# Fitting a nanobody to L-rhamnose mutarotase

How can a binder cover greasy side chains without stranding the polar groups between them? This site on L-rhamnose mutarotase from Chloroflexota mixes methionines, leucines and tryptophan with acidic residues and a proline-rich loop. Burying nonpolar surface is generally favorable, but a polar group taken out of water needs a new partner.

Target sequence: MNMPDKKIIILHVDLAEDKSKIQEYIDYHADVWPEVIEDLRKRPVGRMRIYNSNNRLVMLLEVEKDFNIEDGIHIEPPQPKVAEWSTAMTPLLKKLENGKIDEWAPMNIVFDTKDYYQ

Starting nanobody: QVQLQESGGGLVQAGGSLRLSCTTSGLTLSDAILSWFRQAPGEEREFVGAISGSTGYTDYADSVKGRFTISRDNAKNTFYLQMNSLKTEDTAVYYCAALKLVSKIFGQYYAYWGQGTQVTVSS

Predicted complex (target, then binder):
């Protein structure tokens, strides 16, 4: 359930299909660098939760009601330690056929029982 | 295609100074975070410092703060690491890197690396 005047955006990204890289991602997020946490506090977002199954990641991101994900949530320019964190994460993500690294992308809701109940 | 090449490495006595250069091509410096790393044999690569190409904001590892300075010259597509008061523990291969934003949703960066230049500090 969303807080008043807030909504949850769902995003996804794939990690590389390498068990050691998947574990490395999880280990990094068990002890996130203080500078990264401070940066997240300054972003226009609320609670952030990341879930993993196999190489898949799903994020539940709390944002203000009028937030547009296409504007992005990063702070530009980032503090150098935050950029360093990102360069440590990027090799853990799945490499696509076009040579690009997979990116966090929003998902659309396709089914909600709320639309049928009452 | 983005290329980075370090120069200026060498042998220097403790207490001395050395300036490294990173010459770039295929890159607009104001679009990147310009960084220096170093790696001693048998150790993991260590962050030294960085400068934002867009704002000039700098950050340094505690071990070099006050002794090392990063600067840039956009007209020459070059950025620098000025190393003063060098210590034997500063001995390493030094790498320059340019970190480019590849996705703004989360601020995903891709790093382009130079090939490294040896710095050896003797006592």
């Amino acid at each position: 359930m969303n807080m008043p005047d807030k909504k949850i955006i769902i995003l996804h990204v794939d990690l590389a299909e390498d068990k050691s890289k998947i574990q490395e991602y999880i280990d990094y997020h068990a002890d996130v660098w203080p500078e990264v946490i401070e940066d997240l506090r300054k972003r226009p977002v609320g609670r952030m939760r990341i879930y993993n199954s196999n190489n898949r990641l799903v994020m539940l991101l709390e944002v203000e009601k009028d937030f547009n994900i296409e504007d992005g949530i990063h702070i530009e320019p980032p503090q150098p330690k935050v950029a360093e964190w990102s360069t440590a994460m990027t090799p853990l993500l799945k490499k696509l056929e076009n040579g690009k690294i997979d990116e966090w992308a929003p998902m659309n809701i396709v089914f909600d029982t709320k639309d049928y109940y009452q | 295609q983005v290329q980075l090449q370090e120069s200026g490495g060498g042998l220097v006595q403790a207490g001395g100074s050395l300036r490294l250069s990173c010459t770039t091509s295929g890159l607009t410096l104001s679009d990147a975070i310009l960084s220096w790393f170093r790696q001693a044999p048998g150790e993991e690569r260590e962050f030294v410092g960085a400068i934002s190409g867009s704002t000039g904001y700098t950050d340094y590892a505690d071990s070099v703060k006050g002794r090392f300075t990063i600067s840039r010259d956009n007209a020459k597509n070059t950025f620098y690491l000025q190393m003063n008061s060098l210590k034997t523990e500063d001995t390493a291969v030094y790498y320059c890197a340019a970190l480019k934003l590849v996705s703004k949703i989360f601020g995903q960066y891709y790093a382009y690396w130079g090939q490294g230049t040896q710095v050896t500090v003797s006592s």

All structures and outcomes here are computed, with effects on binding predicted from modelled interfaces rather than measured. Numbering is sequential along each chain and follows no antibody scheme. Each candidate is built on, and compared with, the best design so far, called the template.

## CDR2 and CDR3 across the site

The candidate with Y57N scores above the starting design. In CDR2, Y57 only grazes target P80, whereas N57 hydrogen-bonds to the backbone of target E76. Binder I33 and S54 also gain contacts with E76. The benefit may come from the new bond or from removing a bulky ring so that neighbors can settle. This becomes the template.

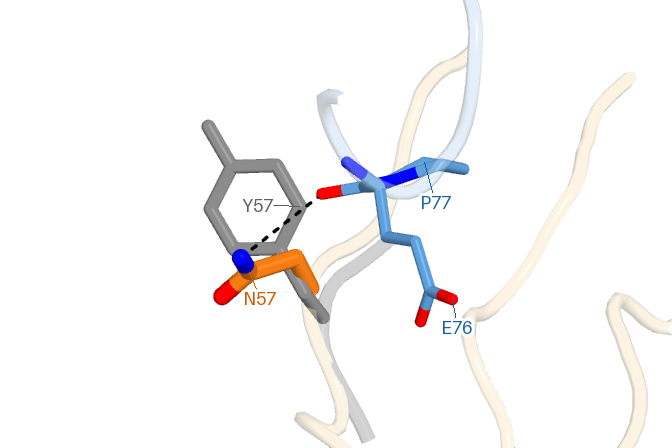
Y57N near target E76 and P77, with the old binder laid onto the new pose, the old side chain gray, the new one orange and target residues blue. In every panel, a dashed line is a polar contact in that particular model; only those that persist from model to model count as bonds in the text.

S54D+L99I+V102I+F106I scores below the template. I106 keeps the phenylalanine's packing partners, target M59, I73 and W104, but binder positions 52, 54 and 57 lose their hydrogen bonds to target E76. Repulsion between D54 and that glutamate is plausible, although no substitution is isolated here.

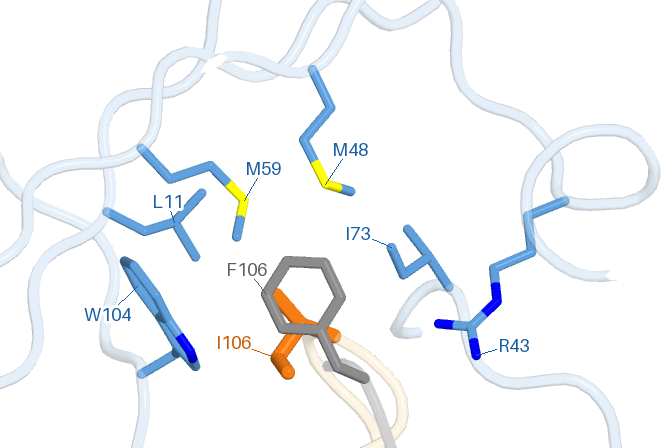
F106I among target L11, R43, M48, M59, I73 and W104.

D59G falls far below the template. Binder D59 makes only glancing contact with target P77 and P80, yet the glycine variant cannot be placed reliably. The contacts do not explain this; perhaps glycine loosens the strand supporting CDR2.

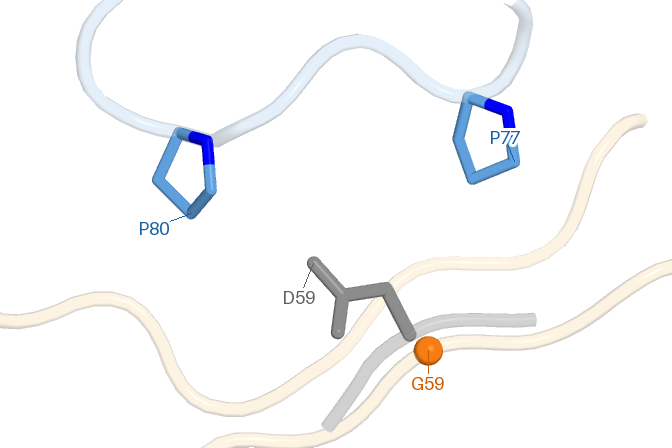
D59G laid onto the earlier design's pose, near target P77 and P80.

With S52W+N57H+K104Q+F106I, the candidate scores far below the template. Its binding mode is uncertain, so only the old contacts can be read: S52 and N57 bond to target E76, K104 lies against target H74, and F106 meets a nonpolar patch. Tryptophan may crowd the space serine occupied, but any of the changes could contribute.

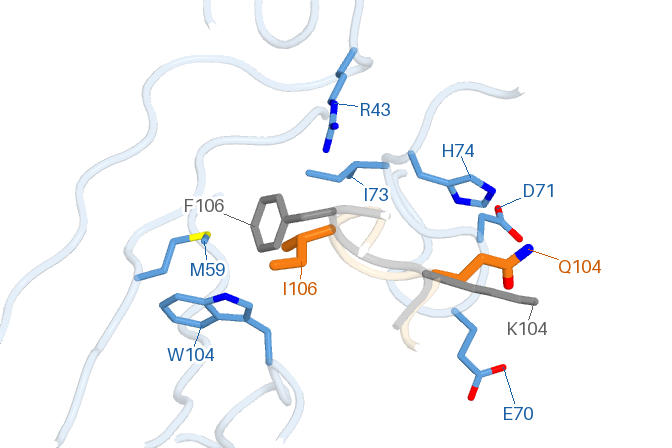
F106I and K104Q with target R43, M59, E70, D71, I73, H74 and W104.

I33L+S52D+T55Y+F106Y also lands far below the template, and no dependable complex emerges. In the template, I33 of CDR1 rests on target E76, P77 and P78, while S52 bonds to E76. An acid at 52 could repel that glutamate, though the added bulk at 55 and hydroxyl at 106 are also suspects.

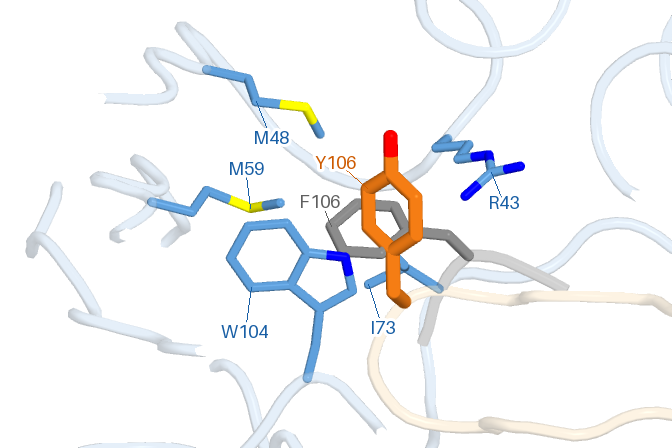
F106Y with target R43, M48, M59, I73 and W104.

## CDR3 between helix and loop

Q108Y scores above the template. The glutamine skims several target residues without settling on any, while tyrosine packs against target S86, M89 and L93. A broad, rigid ring probably covers this largely nonpolar surface better than a flexible amide. Binder Y110 also gains contact with target T90. The template now carries Y57N+Q108Y.

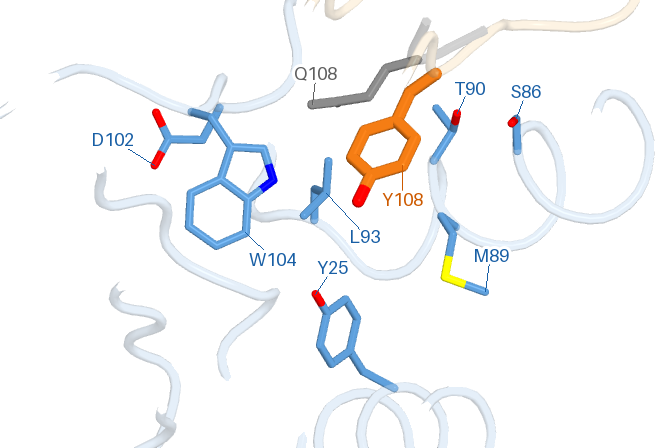
Q108Y with target Y25, S86, M89, T90, L93, D102 and W104.

G107H scores about level with the template. Histidine keeps glycine's backbone hydrogen bond to target S86 and adds bonds and packing with target H74 and E76. However, binder L101 and K104 lose contacts with H74, so the gains may simply offset the losses. Glycine stays.

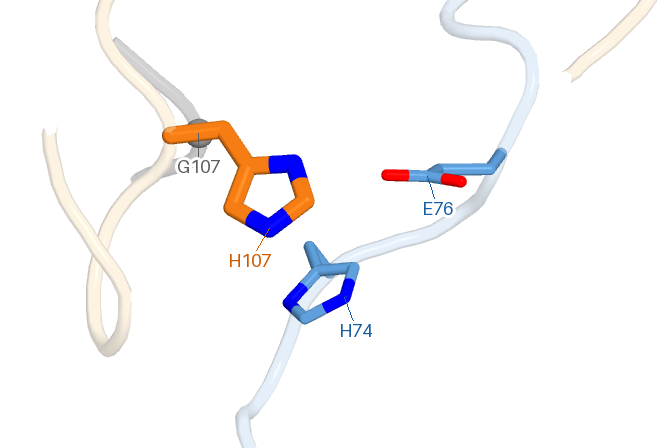
G107H beside target H74 and E76.

## CDR1, CDR2 and the proline-rich loop

S52Y scores far below the template. Serine donates a hydrogen bond to target E76; tyrosine instead lies on target P77 and P78 and bonds to the P78 backbone. The nanobody shifts, and its I33 and S54 lose their contacts with E76. The large ring seems to make its own contacts at its neighbors' expense.

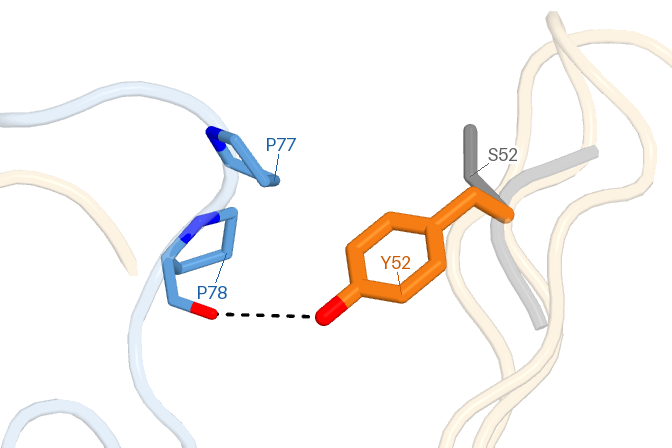
S52Y near target P77 and P78, with the old binder laid onto the new pose.

D31N comes out roughly even with the template and is not adopted. Neither side chain at this CDR1 position holds a lasting contact with the target, which may be why removing the charge matters little.

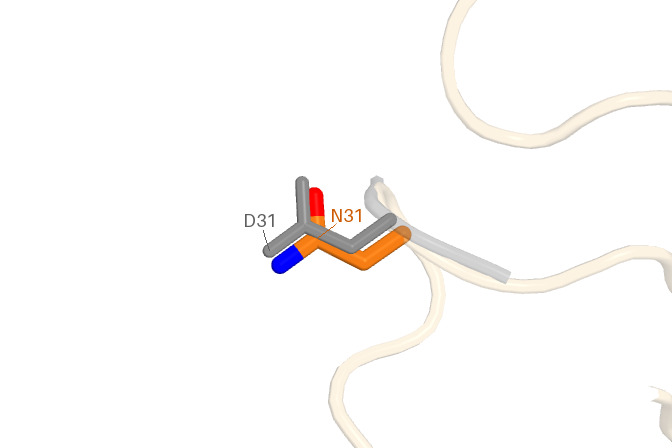
D31N, with no target residue close enough to be drawn.

With S52T, the candidate scores far below the template. Threonine retains a hydroxyl, yet it loses serine's bond to target E76 and merely brushes target P77. The bonds from binder S54 and N57 to E76 disappear too. Together with S52Y, this suggests a fit so close that even an added methyl group disrupts the network.

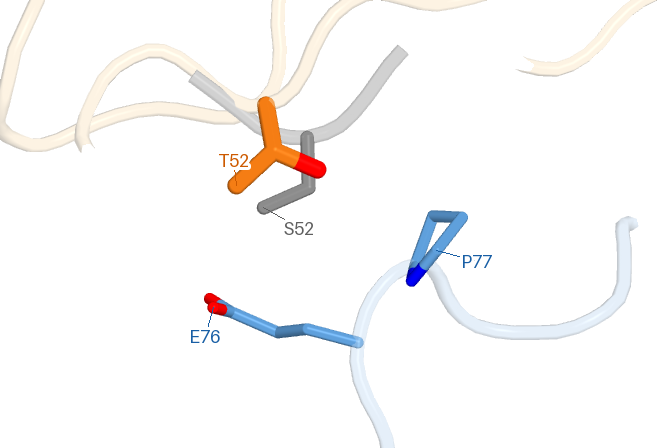
S52T beside target E76 and P77.

## The CDR3 tip and its flanks

L101F+I105F+G107R+Y108G scores far below the template and yields no trustworthy arrangement. Previously, L101 rests on target H74, and I105 on target I69, I73 and W104. The candidate enlarges both, puts arginine where there was no side chain, and removes the ring at 108. Crowding and lost packing are both plausible and cannot be separated.

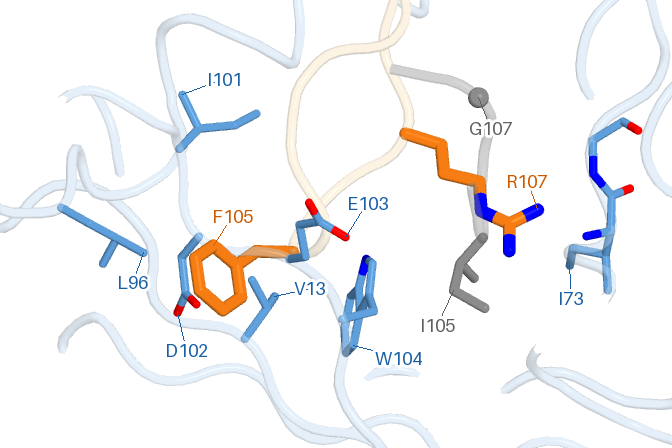
I105F and G107R laid onto the earlier design's pose, with target V13, I73, H74, L96, I101, D102, E103 and W104.

F106D scores about the same as the template. Phenylalanine sits against target L40, M48, I50, M59 and W104, with its backbone bonded to target R43. Aspartate gives these up for a hydrogen bond to W104 and a backbone bond to target S86. Polar contacts may compensate, though it is surprising that so much packing is lost without a clear cost. The template keeps F106.

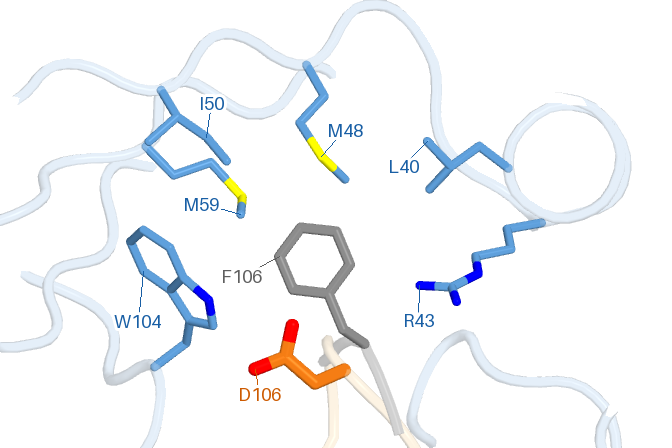
F106D with target L40, R43, M48, I50, M59 and W104.

I33T+T58I+Y108F+Y110N comes in below the template. F108 preserves the tyrosine's packing and adds target W104, while position 58 stays marginal. Meanwhile, T33 no longer rests on target E76, N110 has only faint contact with target T90, and binder I105 leaves W104. These losses could account for the result, but their shares are unknown.

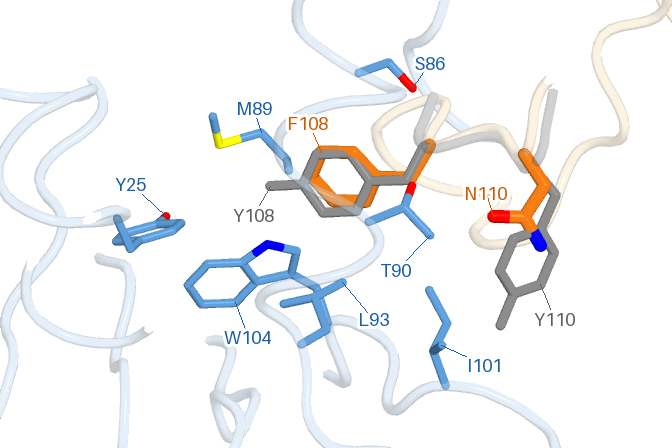
Y108F and Y110N with target Y25, S86, M89, T90, L93, I101 and W104.

N57Y+K104Y+Y108I+Y110I scores far below the template. Y57 loses the bond to the backbone of target E76, and Y104 loses lysine's bond to the backbone of target E70. I108 no longer covers target M89 and L93, and I110 meets target T87 instead of T90. The binder shifts and its S52 releases E76, so the damage appears to span both CDR2 and CDR3.

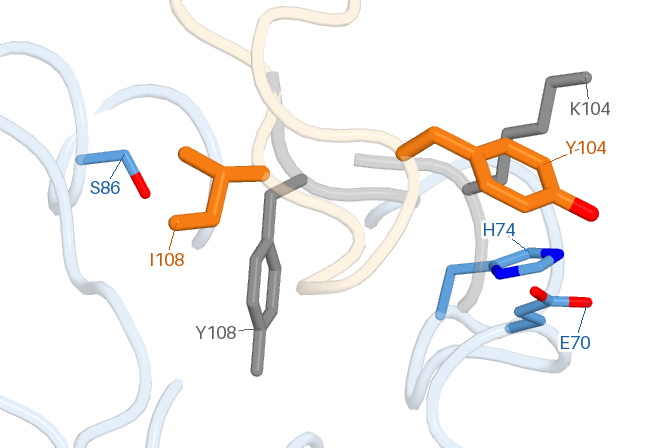
K104Y and Y108I near target E70, H74 and S86, with the old binder laid onto the new pose.

F106L alone scores below the template. Leucine leaves the patch around target M48, M59 and W104 to touch target M89, and its backbone bonds to target S86. Binder V102 and I105 lose packing on target I101 and I69, respectively. Since aspartate also gives up this patch and scores level, lost hydrophobic contact cannot be the whole explanation. A chemically conservative substitution is not necessarily the safer one.

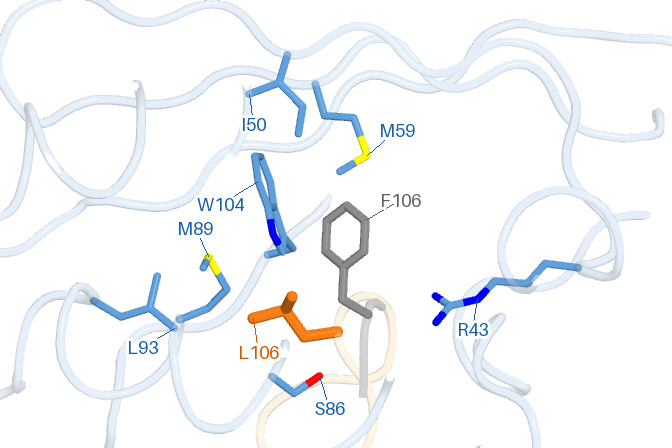
F106L with target R43, I50, M59, S86, M89, L93 and W104.

## The rim and the CDR3 core

D31N+A32S+N57A+A111P scores above the template. Positions 31 and 32 make no stable target contact before or after, and P111 lies on target T87 as alanine did. A57 gives up the bond to the backbone of target E76, while binder Y109 gains a bond to that glutamate. Proline might stiffen CDR3, but no single change can be credited. The N57 bond is evidently dispensable here, which suggests that Y57N helped at least partly by removing bulk. All four substitutions enter the template.

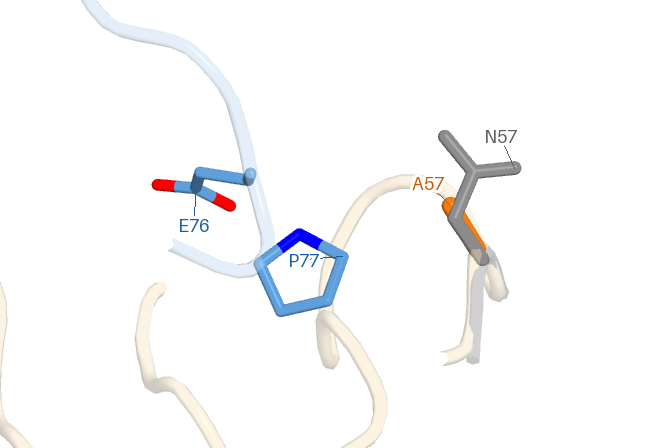
N57A near target E76 and P77.

I33M+S103A+F106L+Y109L drops far below this template, with no convincing placement on the target. Leucine at 109 cannot reproduce the tyrosine's side-chain bond to target E76, and methionine at 33 may fit the target's prolines differently. F106L was already unfavorable alone, so several costs may be adding up.

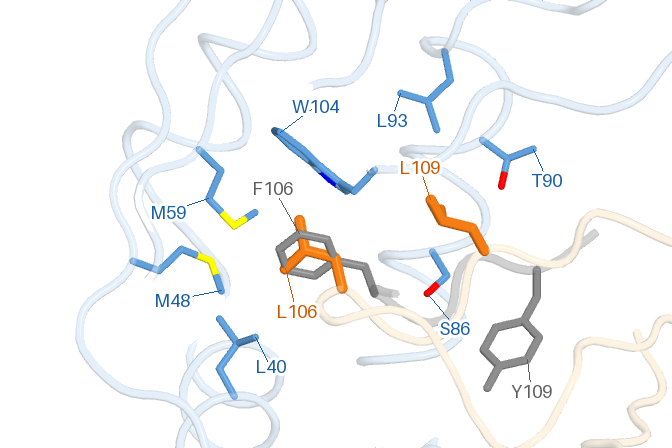
F106L and Y109L with target L40, M48, M59, S86, T90, L93 and W104.

V102L scores below the template. Both side chains touch target I101, and the only contact lost is the packing of binder Y109 against target S86. The longer side chain may nudge the loop, but the contacts offer little explanation.

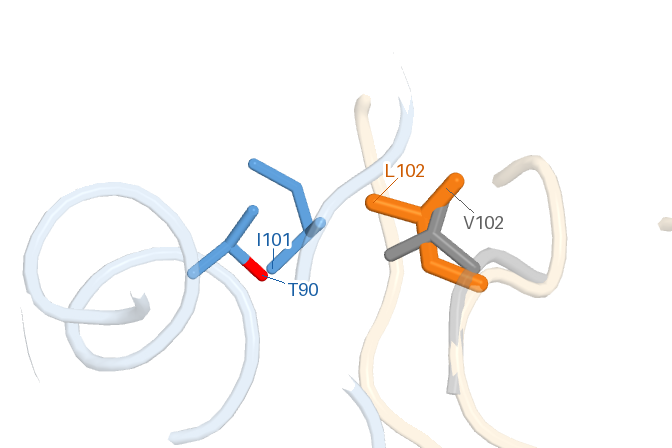
V102L near target T90 and I101.

## The whole interface

The best design carries D31N+A32S+Y57A+Q108Y+A111P relative to the start. It scores far above the starting nanobody, and its interface is predicted with confidence.

Its sequence: QVQLQESGGGLVQAGGSLRLSCTTSGLTLSNSILSWFRQAPGEEREFVGAISGSTGATDYADSVKGRFTISRDNAKNTFYLQMNSLKTEDTAVYYCAALKLVSKIFGYYYPYWGQGTQVTVSS

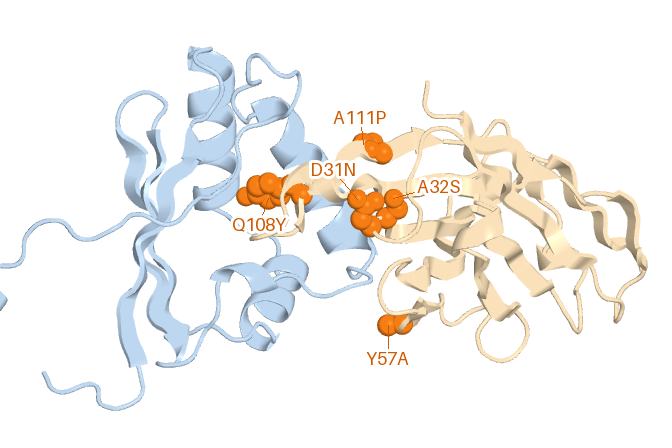
The whole final complex, with the target pale blue, the binder pale orange and side chains that differ from the start as orange spheres.

The predictions favor a binder that surrounds target E76 with hydroxyl groups, supplied by S52, S54 and Y109. Serine at 52 looks especially demanding, since both threonine and tyrosine score far below it. Binder I33 and framework F47 provide nonpolar cover for the nearby target prolines, while position 57 fares best in designs with a smaller residue, asparagine or alanine.

In CDR3, the predictions favor tyrosine at 108, spread over target S86, M89 and L93. Binder K104 and I105 hold the target loop from I69 to H74 through packing and hydrogen bonds. F106 covers target M48, M59, I73 and W104, although aspartate there scores level and leucine scores below. Position 107 accepts glycine or histidine, and 102 prefers valine to leucine.

The changes to avoid, on these predictions, are added bulk at 52 and glycine at 59. With less certainty, because the evidence comes from combined substitutions, the same goes for acids facing target E76 and for removing the rings at binder positions 108 and 109.